Side-chain substitutions in a nanobody against an RsmG methyltransferase

The starting design is a 125-residue nanobody with no reliably modelled position on its target, an RsmG family class I SAM-dependent methyltransferase from Mycoplasmopsis cynos (possibly one domain of it). All structures and binding effects here are computed, not measured, and may be mistaken.

Target sequence: MEKYSKKYELQRLCNENNWDFSLFQKYFDLIEEKNKVMNLTGFSGERLWEEGIFESLIFMLKITENQENKIILDIGAGAGFPSIPYALTRPRNKLVIYEPIQKRVNFLNLVVMNLI

Starting nanobody: QVQLQESGGGLVQAGGSLRLSCAASGRTPSNLNMGWFRQAPGKEREFVATIILSADIMYYTDSVKGRFTISRDNAKNTVYLQMNSLKPDDTAVYYCAAVRGGAIIIDEPDAWSYWGQGTQVTVSS

Folding the sequences together gives this model.
């Protein structure tokens, strides 16, 4: 039975769609760094790539298929799932993200300022 | 499985006010998001406002901000749309809509699972 790396599959998708994979890598690194001092997500390592970042992107791509200039509302995003992986693809849809926990809001603002 | 019933529509002069109600019945999930759309003659259904029941967060389309207020009464499973300073351009059939929580495209009608039958609002000049 073959094993697949979702990090590698995301790199392939980035090449195919002209998305900047380095933004996904920086986002992963920020999550891993900040998760040491705050509870952003239960995912780490390979699970963070697969269940956090890749699955979030696939979900968002599916629900936004053939949609432009729409408004996406994401409540309680935490580390930014599912919205941030999608935002890194520079979509034409608008994202409205609500997060009630201030420390997580600060993290999301850091992501937006540096990677979006 | 969720049924939505709007009420409160009618004829009003420009500058006037109306309050729409939407009662939800049936087996309502605890994370049900509710909102309002409207459809003017010859136009596509457009998003107006939403309230996130679990978080009491409201969002409005730009053309109604400051004039319309969405609110809820959880005891009655009812959301309200208070429409003030009405303009002829607000004339439309207003639809109540609902969907289970999570990330949603709030201004895309196909993203909403449950719909009411609509209530007519007519604003005369």
């Amino acid at each position: 039975m073959e094993k697949y790396s979702k990090k590698y599959e995301l790199q392939r998708l980035c090449n195919e769609n002209n998305w900047d994979f380095s933004l996904f890598q920086k986002y992963f690194d920020l999550i891993e760094e900040k998760n040491k001092v705050m509870n952003l997500t239960g995912f780490s390592g390979e699970r963070l790539w697969e269940e956090g970042i890749f699955e979030s992107l696939i979900f968002m791509l599916k629900i936004t298929e053939n949609q432009e200039n729409k408004i996406i509302l994401d409540i309680g995003a935490g580390a930014g799932f599912p919205s941030i992986p999608y935002a890194l693809t520079r979509p034409r849809n608008k994202l409205v993200i609500y997060e009630p926990i201030q420390k997580r809001v600060n993290f999301l603002n850091l992501v937006v300022m540096n990677l979006i | 499985q969720v049924q939505l019933q709007e009420s409160g529509g009618g004829l009003v002069q420009a500058g006037g006010s109306l309050r729409l109600s939407c009662a939800a019945s049936g087996r309502t999930p605890s994370n049900l998001n509710m909102g309002w759309f409207r459809q003017a003659p010859g136009k596509e259904r457009e998003f107006v406002a939403t309230i996130i029941l679990s978080a009491d967060i409201m969002y409005y389309t730009d053309s109604v901000k400051g004039r319309f207020t969405i609110s809820r009464d959880n005891a009655k499973n009812t959301v309200y749309l208070q429409m003030n300073s009405l303009k002829p351009d607000d004339t439309a059939v207003y639809y109540c809509a609902a969907v289970r929580g999570g990330a949603i495209i709030i201004d895309e009608p196909d993203a909403w699972s449950y719909w009411g039958q609509g209530t007519q609002v007519t604003v005369s000049s």

Numbering is sequential along each chain, with no antibody scheme. Each step alters the template, meaning the best nanobody so far, and is compared with it.

Step 1. What happens with threonine in place of Ala55 in CDR2 and asparagine in place of Glu108 in CDR3, neither of which has defined contacts? Prediction: The predicted effect is negative, and the template stays. The nanobody still has no settled position, so contacts cannot explain the decline.

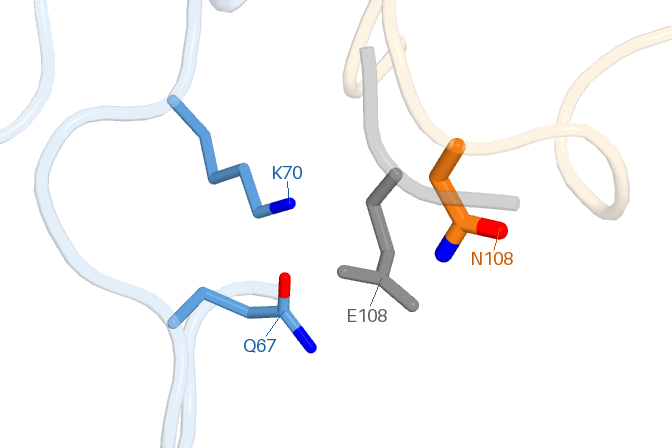
Asparagine in place of Glu108, with target Gln67 and Lys70; in close-ups the old side chain is gray, the new one orange and the target's residues blue. Each close-up shows one of several predicted models, with close polar atoms joined by dashes; the text counts only contacts that most of the models share.

Step 2. CDR3 residues Gly102 and Ile104 have no established partners. What follows from serine in place of Gly102 and asparagine in place of Ile104? Prediction: Predicted affinity is about the same, and neither is kept. Ser102 and Asn104 form backbone-to-backbone hydrogen bonds with target Ile75 and Leu73, respectively. This suggests that CDR3 can pair with a target strand, though pairing alone may not be enough.

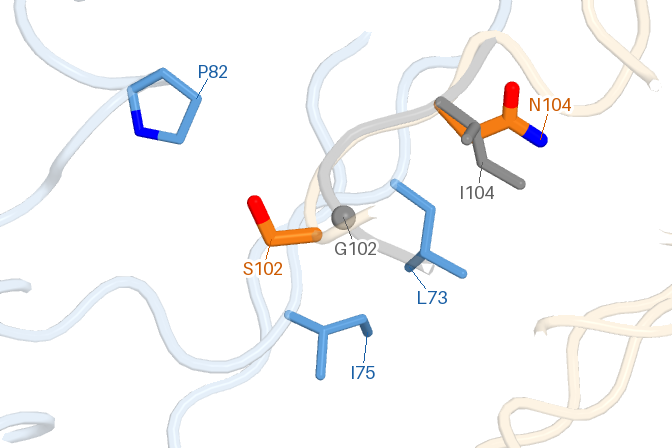
Serine in place of Gly102 and asparagine in place of Ile104, with target Leu73, Ile75 and Pro82.

Step 3. How does the nanobody fare with glycine in place of Asp107, a CDR3 residue with no assignable contacts? Prediction: The substitution is predicted to diminish binding and is dropped. The placement remains uncertain, though glycine may make the loop more flexible and costlier to order.

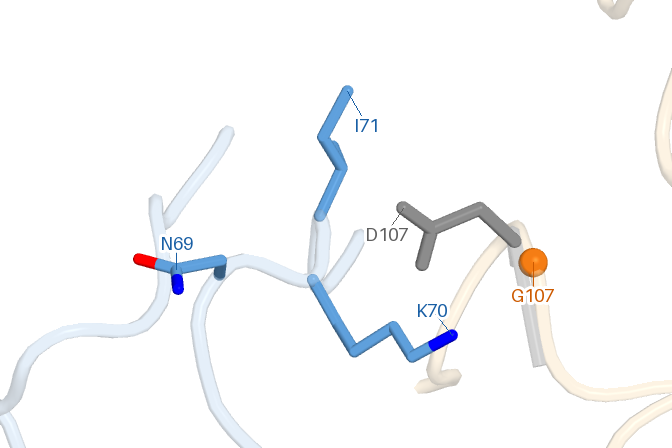
Glycine in place of Asp107, with target Asn69, Lys70 and Ile71.

Step 4. What about glutamate in place of Asp107 and arginine in place of Glu108, two acidic residues without known partners? Prediction: The predicted effect is neutral, leaving the template as it is. Lengthening one side chain and reversing its neighbour's charge produces no dependable fit to interpret.

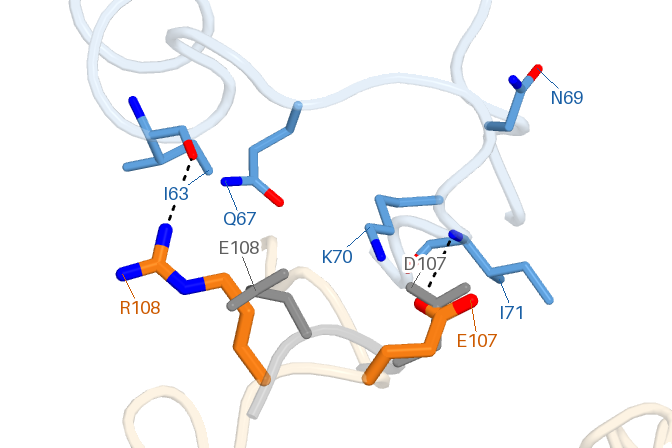
Glutamate in place of Asp107 and arginine in place of Glu108, with target Gln67, Asn69, Lys70 and Ile71.

Step 5. Ile105 in CDR3 has no defined contacts either. What does methionine in place of Ile105 do? Prediction: Predicted affinity increases, and this becomes the template. The nanobody now has a credible position, with Met105 against target Thr64, Gln67, Lys70 and Ile72. Its long, flexible, nonpolar side chain probably reaches between helix and strand better than branched isoleucine can.

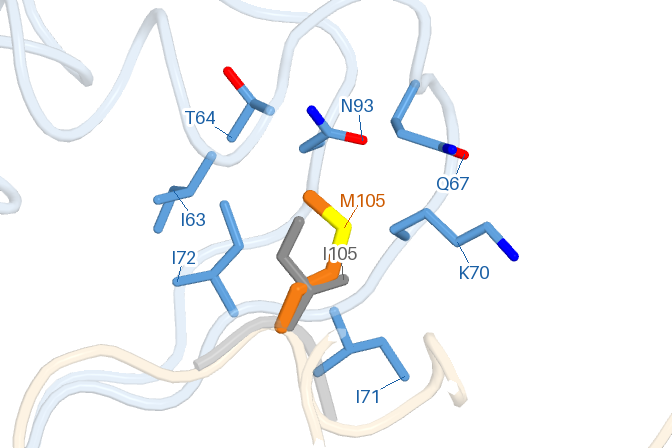
Methionine in place of Ile105, with target Thr64, Gln67, Lys70 and Ile72.

Step 6. In CDR2, Ile57 rests against target Tyr98. What is the effect of leucine in place of Ile57? Prediction: The predicted effect is negative, so isoleucine stays. The nanobody's placement becomes uncertain again. The two residues are similarly hydrophobic, so leucine's branch, one carbon farther out, may fit poorly beside the ring.

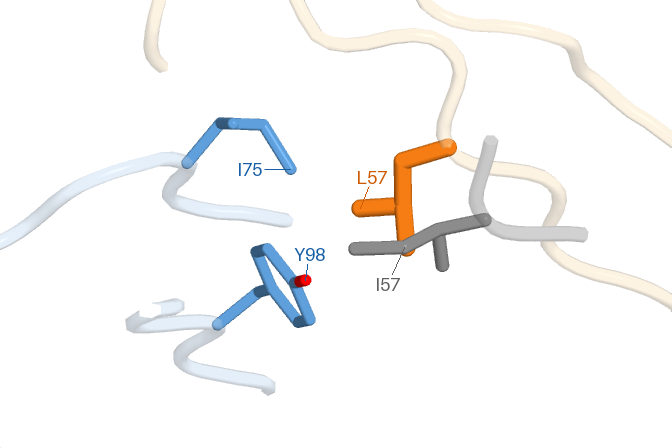
Leucine in place of Ile57, with target Ile75 and Tyr98.

Step 7. Ile52 in CDR2 touches target Leu73 and Ile75, and the backbone of binder Ile104 hydrogen-bonds to that of target Leu73. What comes of phenylalanine in place of Ile52 and arginine in place of Ile104? Prediction: Predicted affinity decreases sharply, and both are discarded. No reliable fit survives. A bulky ring might crowd this nonpolar strand, or a charge might suit it poorly, but the two effects cannot be separated.

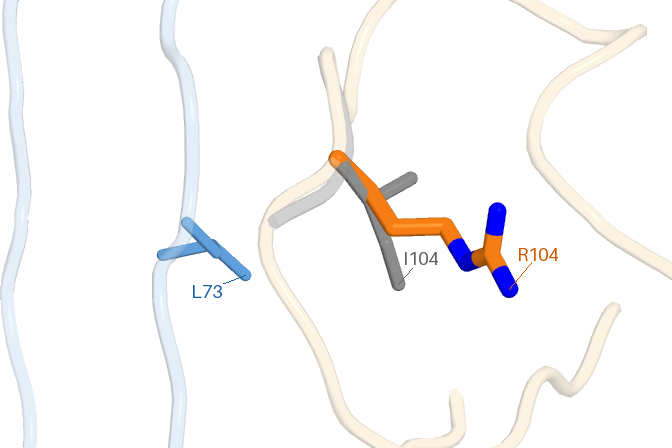
Arginine in place of Ile104, with target Leu73.

Step 8. Met105 lies against target Thr64, Gln67, Lys70 and Ile72. What results from glutamine in place of Met105? Prediction: This is predicted to diminish binding greatly, so methionine remains. The nanobody loses its defined position. Glutamine has similar reach but a polar tip, while isoleucine is nonpolar but shorter, so the site appears to need both length and hydrophobicity.

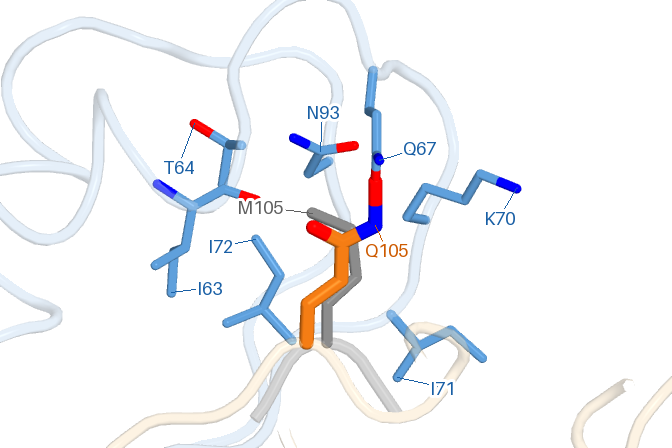
Glutamine in place of Met105, with target Thr64, Gln67, Lys70 and Ile72.

Step 9. Ala103 in CDR3 touches target Asp74 and Pro82. How does isoleucine in place of Ala103 compare? Prediction: It is predicted to boost binding and joins the template. Ile103 keeps both contacts and also reaches target Phe59 in a helix, probably filling nonpolar space that alanine leaves empty.

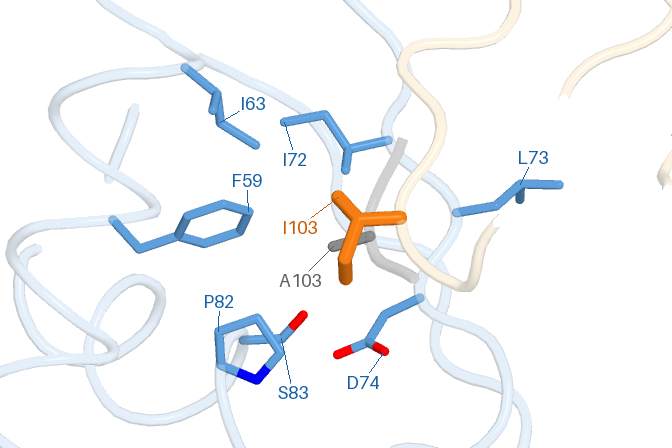
Isoleucine in place of Ala103, with target Phe59, Asp74 and Pro82.

Step 10. Binder Tyr59 in CDR2 lies on target Ile71 and Val96 and hydrogen-bonds to target Lys94, while binder Ile103 meets target Phe59, Asp74 and Pro82. What happens with leucine in place of Tyr59 and methionine in place of Ile103? Prediction: The predicted effect is strongly negative, and neither is kept. Leu59 touches only target Leu73. Met103 trades target Phe59 for Met60 and Ile72, retaining Asp74 and Pro82. Losing the tyrosine's broad ring may be costly, but the methionine could also be responsible.

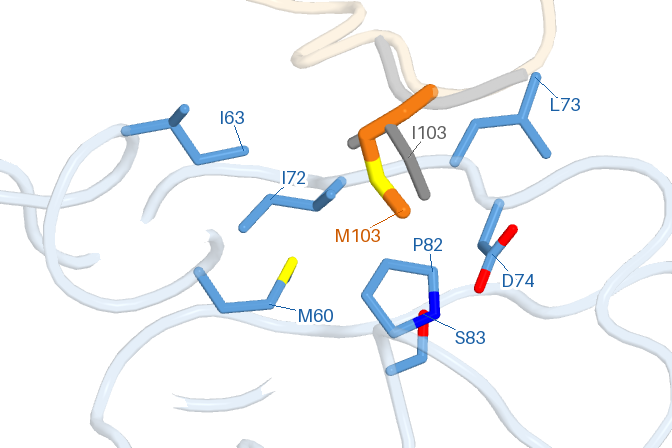
Methionine in place of Ile103, with target Met60, Ile72, Asp74 and Pro82.

Step 11. Ile57 contacts target Tyr98, and binder Gly102 shares a backbone hydrogen bond with target Ile75. What follows from methionine in place of Ile57 and asparagine in place of Gly102? Prediction: Predicted affinity increases, and both are carried forward. Met57 still meets target Tyr98, perhaps adapting where leucine cannot. Asn102 keeps the backbone bond and adds packing against target Ile75. That extra contact may help, although neither substitution is tested alone.

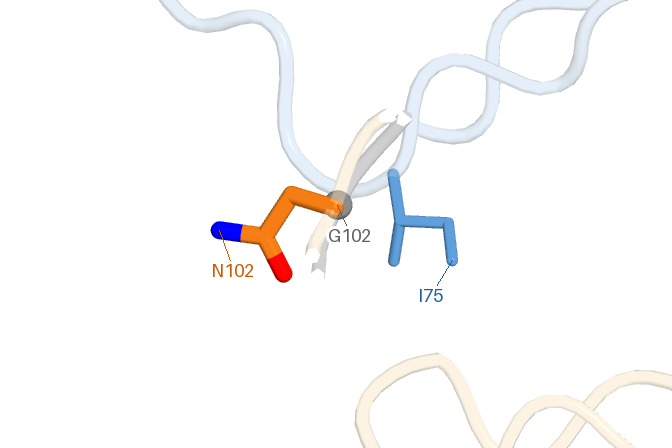
Asparagine in place of Gly102, with target Ile75.

Step 12. Ile106 in CDR3 touches target Ile71 and Leu73 and bonds to Ile71 backbone to backbone. What does valine in place of Ile106 do? Prediction: Predicted binding hardly changes, and isoleucine stays. Val106 preserves these interactions, and binder Tyr59 gains contact with target Leu73. Both side chains are nonpolar and branch beside the backbone, as suits a strand, so the extra carbon seems dispensable.

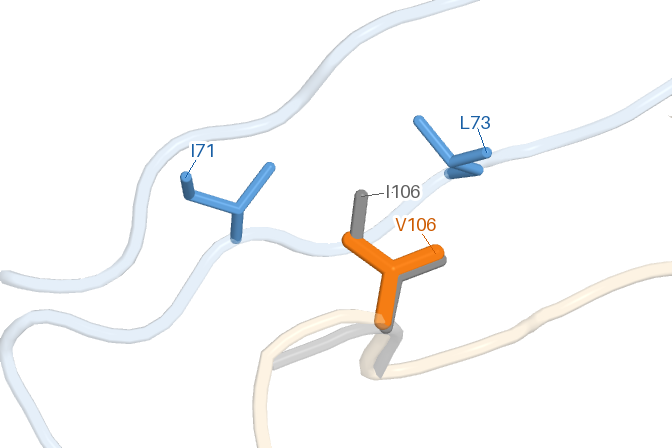
Valine in place of Ile106, with target Ile71 and Leu73.

Step 13. Binder Tyr59 sits against target Ile71 and Val96, with no hydrogen bond in this model. What is the effect of phenylalanine in place of Tyr59? Prediction: The predicted effect is neutral, and tyrosine is retained. The new ring touches target Leu73 and Val96. Binder Ala55 gains contact with target Tyr98, while binder Ile106 loses target Leu73. The hydroxyl appears to contribute little.

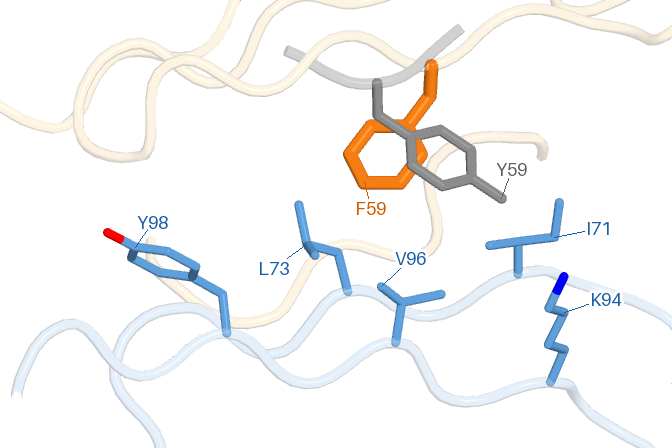
Phenylalanine in place of binder Tyr59, with target Ile71, Leu73, Lys94 and Val96.

Step 14. Binder Ala55 has no steady partner, and binder Ile103 touches target Phe59, Asp74 and Pro82. What comes of glycine in place of Ala55 and valine in place of Ile103? Prediction: The pair is predicted to boost binding and enters the template. Gly55 has no steady partner either, and Val103 keeps target Phe59 and Pro82 but loses Asp74. Binder Asp56 now packs against and hydrogen-bonds to target Tyr98, while contact with target Leu73 passes from binder Ile52 to Met57. Glycine may let CDR2 settle differently, or valine may fit more easily; the credit cannot be divided.

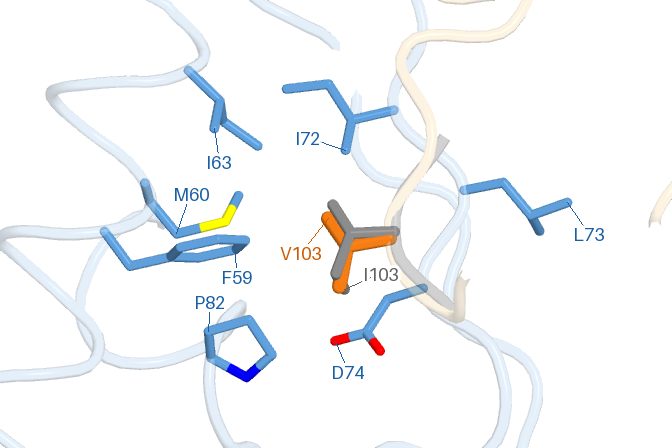
Valine in place of Ile103, with target Phe59, Asp74 and Pro82.

Step 15. Binder Tyr59 contacts target Ile71 and Val96 and hydrogen-bonds to target Lys94; binder Ile106 touches target Ile71 and Leu73, with a backbone bond to Ile71. What results from asparagine in place of Tyr59 and phenylalanine in place of Ile106? Prediction: Predicted affinity decreases steeply, and the template stands. Asn59 only grazes target Leu73 and Val96, and binder Asp56 stops packing on target Tyr98. Phe106 keeps the isoleucine's contacts. As in step 10, the missing ring at position 59 is a plausible cause, though its effect is not isolated.

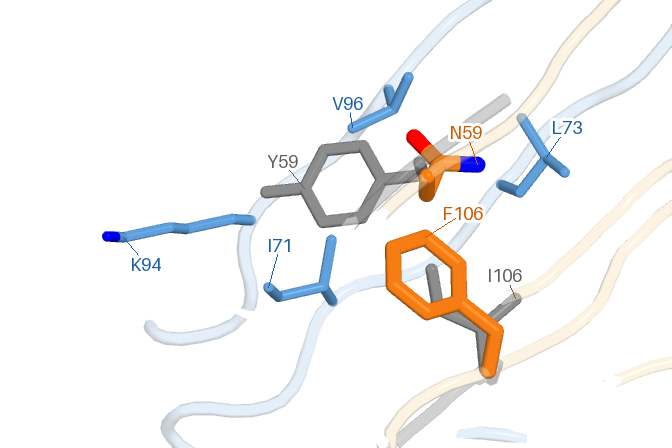
Asparagine in place of Tyr59 and phenylalanine in place of Ile106, with target Ile71, Leu73, Lys94 and Val96.

The best design is the template from step 14, carrying Gly55, Met57, Asn102, Val103 and Met105. It is predicted to bind far better than the start, with a confidently modelled interface.

Final nanobody: QVQLQESGGGLVQAGGSLRLSCAASGRTPSNLNMGWFRQAPGKEREFVATIILSGDMMYYTDSVKGRFTISRDNAKNTVYLQMNSLKPDDTAVYYCAAVRGNVIMIDEPDAWSYWGQGTQVTVSS

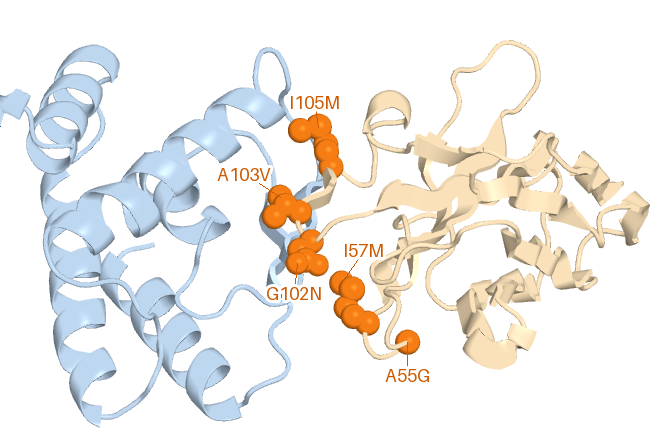
The whole final complex, with the target pale blue, the binder pale orange and side chains that differ from the start as orange spheres.

For this target, the predictions favor a CDR3 that pairs with a strand, the backbones of binder residues 102, 104 and 106 bonding to target Ile75, Leu73 and Ile71. The best-supported side chains are a long nonpolar methionine at 105 and a branched nonpolar residue at 103, facing target Phe59 and Pro82. Isoleucine or valine serves at 106. In the final model, binder Asn102 packs on target Ile75, binder Asp107 hydrogen-bonds to the backbone of target Ile71, and binder Glu108 forms a salt bridge with target Lys70.

In CDR2, the predictions favor an aromatic ring at 59 over target Val96, and methionine or isoleucine at 57 against target Tyr98, which binder Ile52 and Asp56 also touch. They argue against glutamine at 105, leucine at 57 and, on evidence from before the nanobody has a defined position, glycine at 107. Leucine or asparagine at 59, phenylalanine at 52 or 106, methionine at 103 and arginine at 104 also warrant caution, though each is seen only alongside another substitution.